# Reshaping a minibinder against a Chryseobacterium GLPGLI family protein

The binder covers a face of β-strands, bordered by loops and a helical segment, on a GLPGLI family protein from Chryseobacterium. This surface mixes aromatic and aliphatic side chains with polar and acidic ones. All structures and outcomes here are predictions from a structural model, plausible but untested by experiment.

Target sequence: MSNNIIYMISKHKVFVISFFTSISIYAQKTNEYRFLAKGQYDSKIYEKLERKDGNKVYLWHKIEETMENNPGIAFTEFHVQINCNTKMSILKSSVTHWRDGTVQKFDDPFNKEVPITDLNSFLGVSYVNHCVK

Starting binder, a helical chain of 67 residues: MSADEALKKIYELLERLREIRKKKEEGEGDEEELEEEEEELIEELFEDVFVLFYGPEALEEIRRRRQ

Predicted starting complex, target first:
Amino acid sequence: MSNNIIYMISKHKVFVISFFTSISIYAQKTNEYRFLAKGQYDSKIYEKLERKDGNKVYLWHKIEETMENNPGIAFTEFHVQINCNTKMSILKSSVTHWRDGTVQKFDDPFNKEVPITDLNSFLGVSYVNHCVK
Amino acid sequence: MSADEALKKIYELLERLREIRKKKEEGEGDEEELEEEEEELIEELFEDVFVLFYGPEALEEIRRRRQ
């Protein structure tokens, strides 16, 4: 709802007004953040499924901070690939959204697969949800 | 290192990386030293992100895989 054409009063709403409002519902389920866990001091961790491609799952994790807990950073997103067949993961990049509007992206320089061993970690939960369930 | 400790370090690294970008944009300091520091901080950033998402017990495995 907050992504509604009007909410982007945001100025000039150009991108939302031209977009397919009614079709967004289906895309939102696939590219919609859902709550995963709550961290210390009301930090909120979300997960968004980007797509599945054969045995590979592409998703984002987001850590959202309150103004009180972090007055500089609003949220940070992490792009992740999970190989459901090998139970390996690649952490591909991070994107930080500063409250002043600055966006800062870094790619993991090694971009190599790492085993998913702790199924109680955020990544382990994502693996179970998308590969096992 | 705990997941809470990893998250705090991630935020500290992001602040330092933001400062390096500003210095490079303003022409402040030695560009080669700034680039080297940036590369080291990015590597450390992703190690801490791995601890946050994979758990602290995986850190040794993550470092080994990055070799």
């Amino acid at each position: 709802m907050s992504n509604n054409i009007i909410y982007m009063i945001s100025k000039h709403k150009v991108f939302v007004i031209s977009f397919f409002t009614s079709i967004s519902i289906y895309a939102q389920k696939t590219n919609e953040y859902r709550f995963l866990a709550k961290g210390q001091y009301d930090s909120k961790i979300y997960e968004k499924l980007e797509r599945k491609d054969g045995n590979k799952v592409y998703l984002w994790h987001k850590i959202e901070e309150t103004m009180e807990n972090n007055p500089g950073i609003a949220f940070t997103e992490f792009h992740v690939q999970i190989n459901c067949n090998t139970k390996m993961s690649i952490l591909k990049s991070s994107v930080t959204h500063w409250r002043d509007g600055t966006v800062q992206k870094f790619d993991d320089p090694f971009n190599k697969e790492v085993p998913i061993t702790d199924l109680n970690s955020f990544l382990g939960v994502s693996y179970v949800n998308h590969c096992v369930k | 290192m705990s997941a809470d400790e990893a998250l705090k370090k991630i935020y500290e690294l992001l602040e330092r990386l933001r400062e390096i970008r500003k210095k490079k944009e303003e022409g402040e300091g030695d560009e080669e030293e700034l680039e080297e520091e940036e590369e080291e901080l990015i590597e450390e950033l992703f190690e801490d992100v791995f601890v946050l998402f994979y758990g602290p017990e995986a850190l040794e495995e993550i470092r080994r895989r990055r070799q």

Each trial mutates the parent sequence, meaning the best binder so far, and is judged against it.

## The first two helices and the strand face

Trial 1 changes L to E at position 17, which is computed to be unfavorable. The glutamate still lies against target F106 and adds a hydrogen bond to target Q104. That bond may not repay the cost of putting a charge beside an aromatic ring.

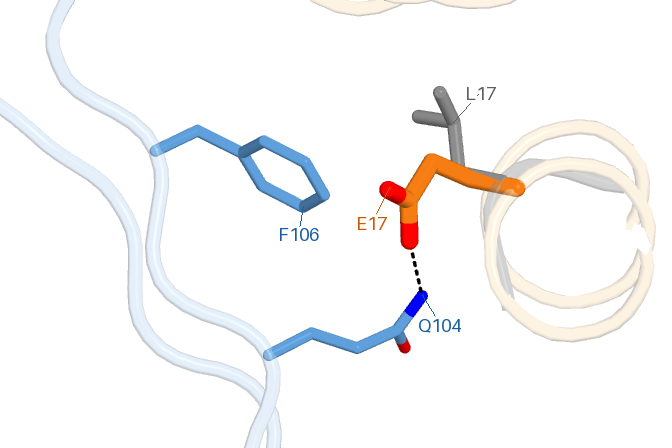
L to E at position 17, with the old side chain gray, the new one orange, and target Q104 and F106 blue. The close-ups each come from a single predicted structure, whose polar contacts are dashed; only those that persist from model to model count as bonds in the text.

Trial 2 combines R to I at position 18, E to D at position 43 and Y to I at position 54, and is computed to be strongly unfavorable. The binder can no longer be placed reliably. Among the parent's contacts, R18 pairs with target D100, E43 meets target F110 and Y54 hydrogen-bonds to target S89, but no single loss can be blamed.

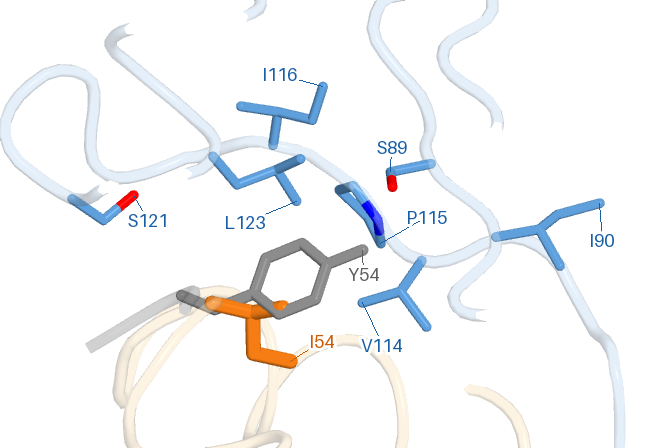
Y to I at position 54, overlaid on the parent's pose near target S89, V114 and L123.

Trial 3 makes L to W at position 14, R to W at position 18 and F to Y at position 53. The set is computed to be highly unfavorable and yields no dependable pose. The original residues rest against target I73, W98 and F78 respectively, so crowding is one possibility.

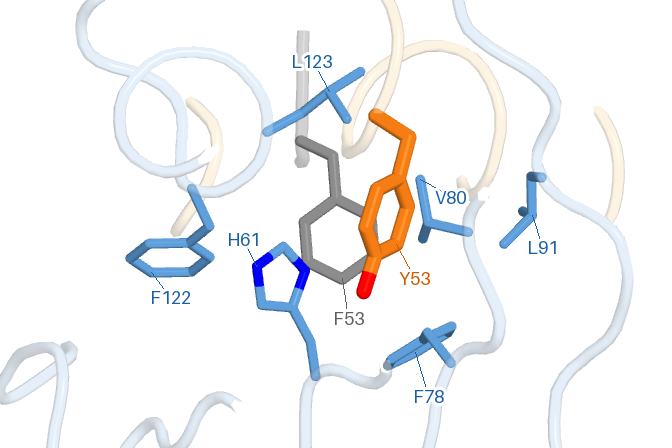
F to Y at position 53, with target H61, F78 and F122.

In trial 4, F to L at position 46 is computed to be strongly unfavorable. The parent's ring spans target L91, S93, S94 and F106 through D108, whereas the variant's placement is uncertain. Leucine is also hydrophobic, but probably lacks the breadth to cover this patch.

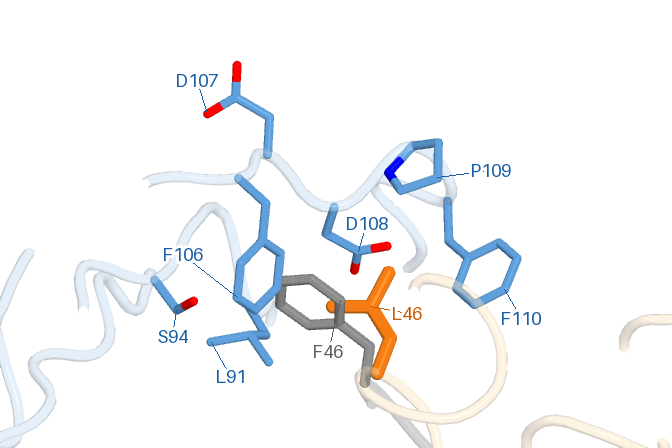
F to L at position 46, with target L91, S94, F106 and D108.

Trial 5, V to A at position 49, is computed to be favorable and enters the parent sequence. Alanine keeps valine's contact with target F78 and gives up target L91, while binder L45 gains target F106. A smaller side chain may let the second helix settle better against the strands.

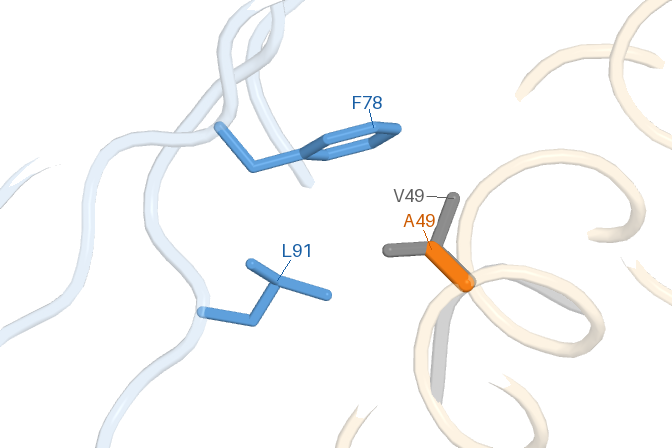
V to A at position 49, beside target F78 and L91.

Trial 6 brings K to V at position 8, R to L at position 21 and F to Y at position 53, together computed to be unfavorable. Position 8 still has no lasting contact, and L21 meets target Q104. Y53 gains target L91 but loses target I63 and the backbone hydrogen bonds to target S121 and L123. Its added hydroxyl may disturb the fit, though the trial does not isolate it.

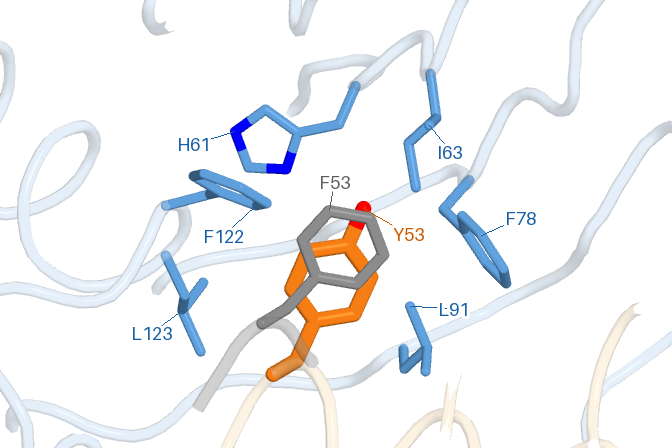
F to Y at position 53, among target H61, I63, F78 and L123.

Trial 7 joins L to A at position 14, R to P at position 18 and F to M at position 46. Computed to be very unfavorable, it leaves no trustworthy pose. Packing against target F106 from positions 14 and 46 probably suffers, and proline, which cannot form the salt bridge to target D100, may distort the helix.

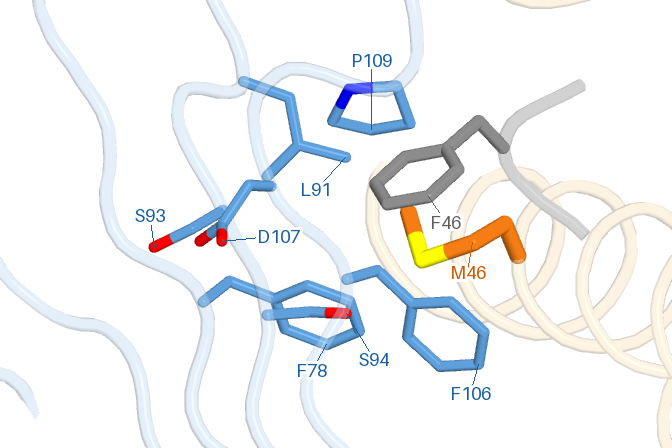
F to M at position 46, with target L91, S93 and F106.

For trial 8, L to V at position 14 is computed to be strongly unfavorable. Leucine reaches target I73, T96 and F106, but with valine the binder's placement becomes unreliable. Shorter and branched nearer the backbone, valine may suit both this patch and the helix poorly.

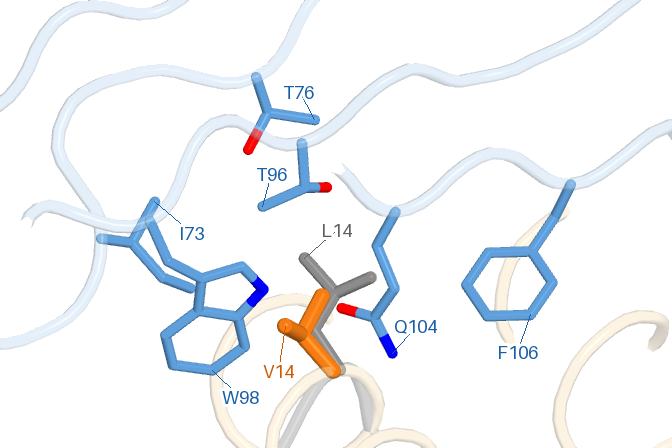
L to V at position 14, overlaid on the parent's pose near target I73, T96 and F106.

Trial 9 introduces L to R at position 14, E to D at position 38 and F to W at position 50, and is computed to be highly unfavorable. R14 trades target F106 for a hydrogen bond to target T76, D38 has no stable partner, and W50 adds target I90. Binder R66 loses its salt bridge to target D108. Partly burying the new arginine could contribute to the decline.

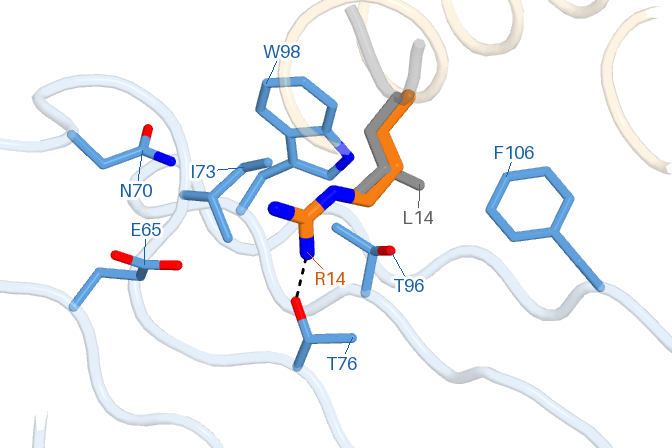
L to R at position 14, with target I73, T76, T96 and F106.

## Where the second helix meets the third

Trial 10, E to R at position 57, is computed to be neutral, so the parent sequence stays. Glutamate only grazes target T117 and arginine finds no lasting partner, which may explain why reversing the charge matters little.

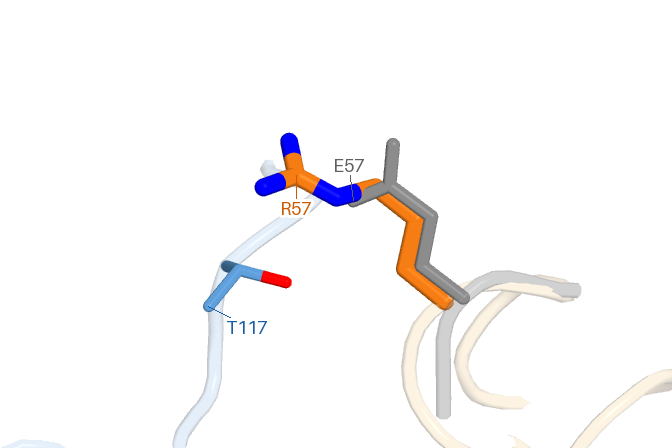
E to R at position 57, near target T117.

In trial 11, Y to G at position 54 is computed to be favorable and is carried forward. Tyrosine's hydrogen bond to target S89 disappears, along with its packing against target S89, V114 and L123. However, binder F50 gains target I90 and L123, and binder F46 gains target F78. Removing a bulky ring seems to let its neighbors fit more closely.

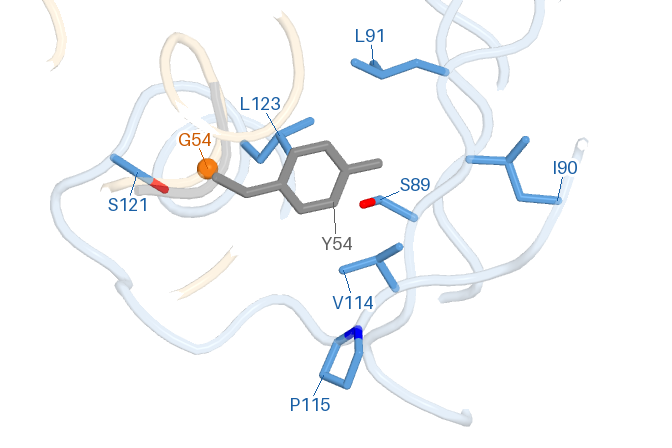
Y to G at position 54, with target S89, V114 and L123.

## Across the strands and the bordering loops

Trial 12 makes L to V at position 7, K to I at position 8 and L to K at position 14, a set computed to be unfavorable. Position 7 shifts from target I63 to target Q40 and Y41, while position 8 stays peripheral. K14 hydrogen-bonds to target T76 and T96 but leaves target I73, and binder Y11 loses its bond to target E65. The new polar contacts apparently do not cover these losses.

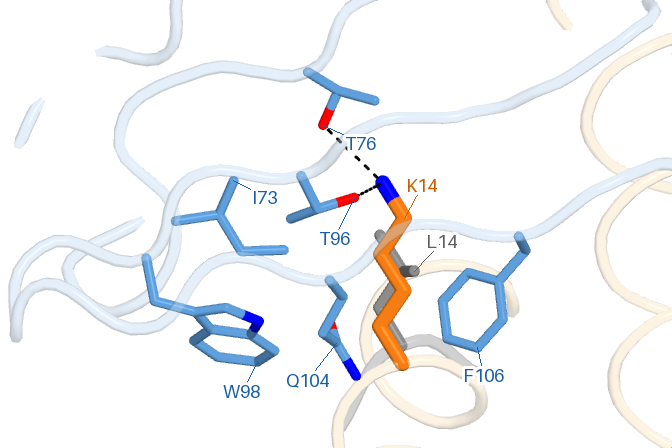
L to K at position 14, with target I73, T76, T96 and W98.

Trial 13 combines F to L at position 50, F to L at position 53 and R to A at position 66. The result is computed to be roughly neutral and is not kept. Position 50 retains only target L91, and position 66 lets go of target F110. L53 packs less widely but preserves the backbone hydrogen bonds to target S121, F122 and L123, which may matter more than the ring.

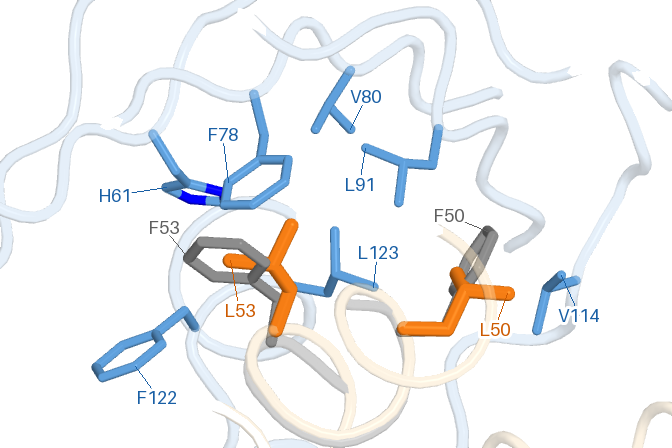
F to L at positions 53 and 50, with target H61, F78, L91 and L123.

E to L at position 43, in trial 14, is computed to make little difference and is left behind. The contact moves from target F110 to neighboring P109, and binder R65 loses target P115, so the extra hydrophobicity appears to buy nothing overall.

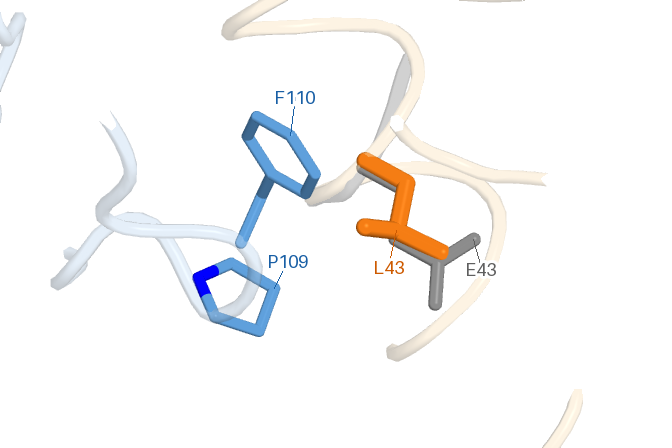
E to L at position 43, beside target P109 and F110.

Trial 15 changes E to F at position 61 and is computed to be neutral, leaving the parent sequence unchanged. The ring keeps target P115 and adds target T117. Binder I62 and R65 lose target V114 and P115 respectively, perhaps cancelling that gain.

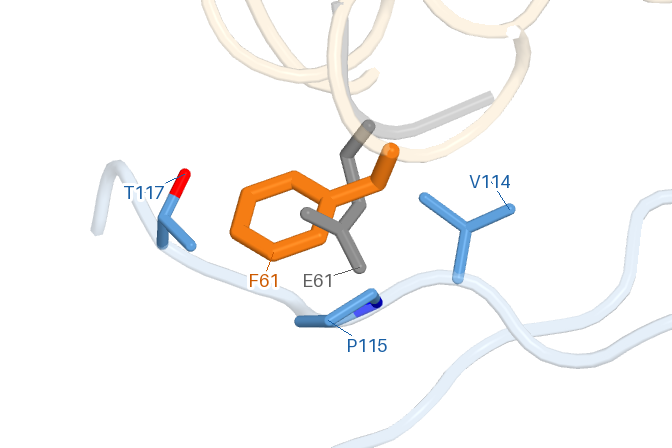
E to F at position 61, with target V114, P115 and T117.

In trial 16, D to S at position 4, F to L at position 46 and F to W at position 53 are together computed to be strongly unfavorable. Position 4 exchanges packing for a hydrogen bond with target Q40, and W53 adds target I45 and K62. Yet L46 keeps only target D108 from the former ring's broad patch. Given trial 4, that mutation is the likeliest cause.

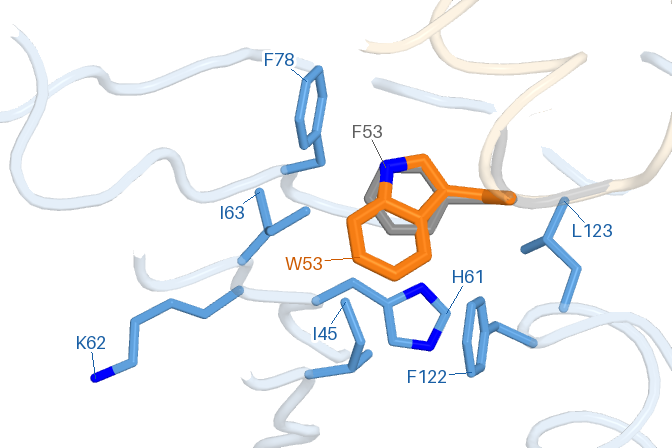
F to W at position 53, with target I45, H61, K62 and F78.

Trial 17 brings R to W at position 21, F to I at position 50 and I to F at position 62. The combination is computed to be favorable, and all three are kept. W21 has no lasting contact, and I50 retains only target V114. Position 62, which touched just target V114, now also lies along target F110, K112 and E113, with a backbone hydrogen bond to K112. This wider coverage of the loop is a plausible explanation, but no variant isolates it.

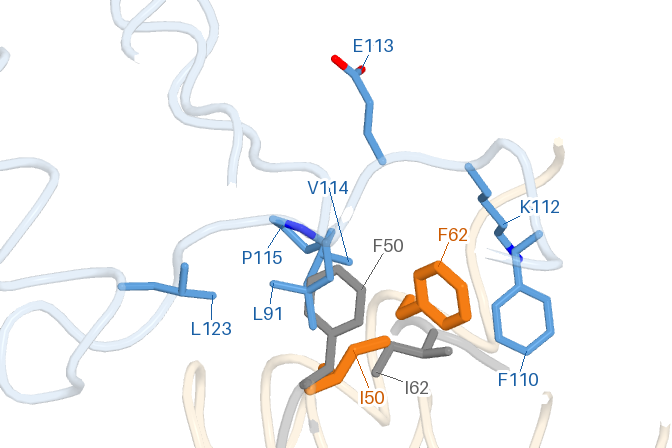
F to I at position 50 and I to F at position 62, with target L91, F110, K112 and V114.

## The interface as a whole

The best design comes from trial 17 and is computed to be far more favorable than the start. It carries W21, A49, I50, G54 and F62.

Final sequence: MSADEALKKIYELLERLREIWKKKEEGEGDEEELEEEEEELIEELFEDAIVLFGGPEALEEFRRRRQ

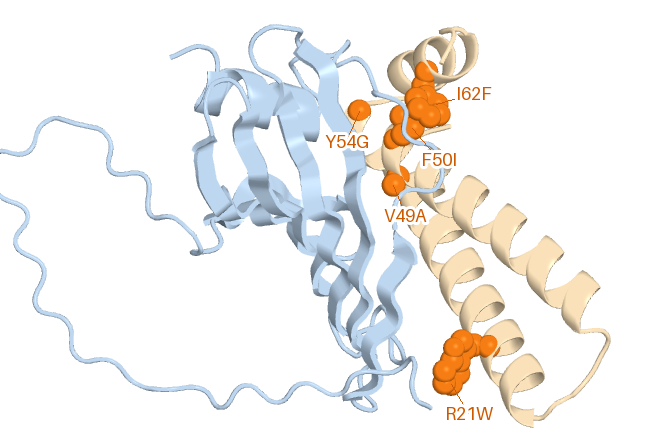
The final complex, with the target pale blue, the binder pale orange, and side chains that differ from the start as orange spheres.

The predictions favor a well-fitted hydrophobic face across the target's strands. Binder position 14 calls for leucine against target I73 and T96, and position 46 for phenylalanine between target L91 and F106. At position 53, phenylalanine covers target H61 and F78 while the backbone bonds to target S121 through L123, and leucine appears tolerable in the one combination tried. Binder Y11 and R18 supply polar links to target E65 and D100, although neither is tested alone.

Around these positions, the predictions favor small residues at 49 and 54, leucine over glutamate at 17, and possibly an aromatic ring at 62 along the target loop. The substitutions tried singly at 43, 57 and 61 offer little. The clearest things to avoid are shrinking binder L14 or F46, and designs with a charge at 14 or tyrosine at 53 also fare poorly. On this surface, an added hydrogen bond is not expected to improve binding if it comes at the expense of hydrophobic fit.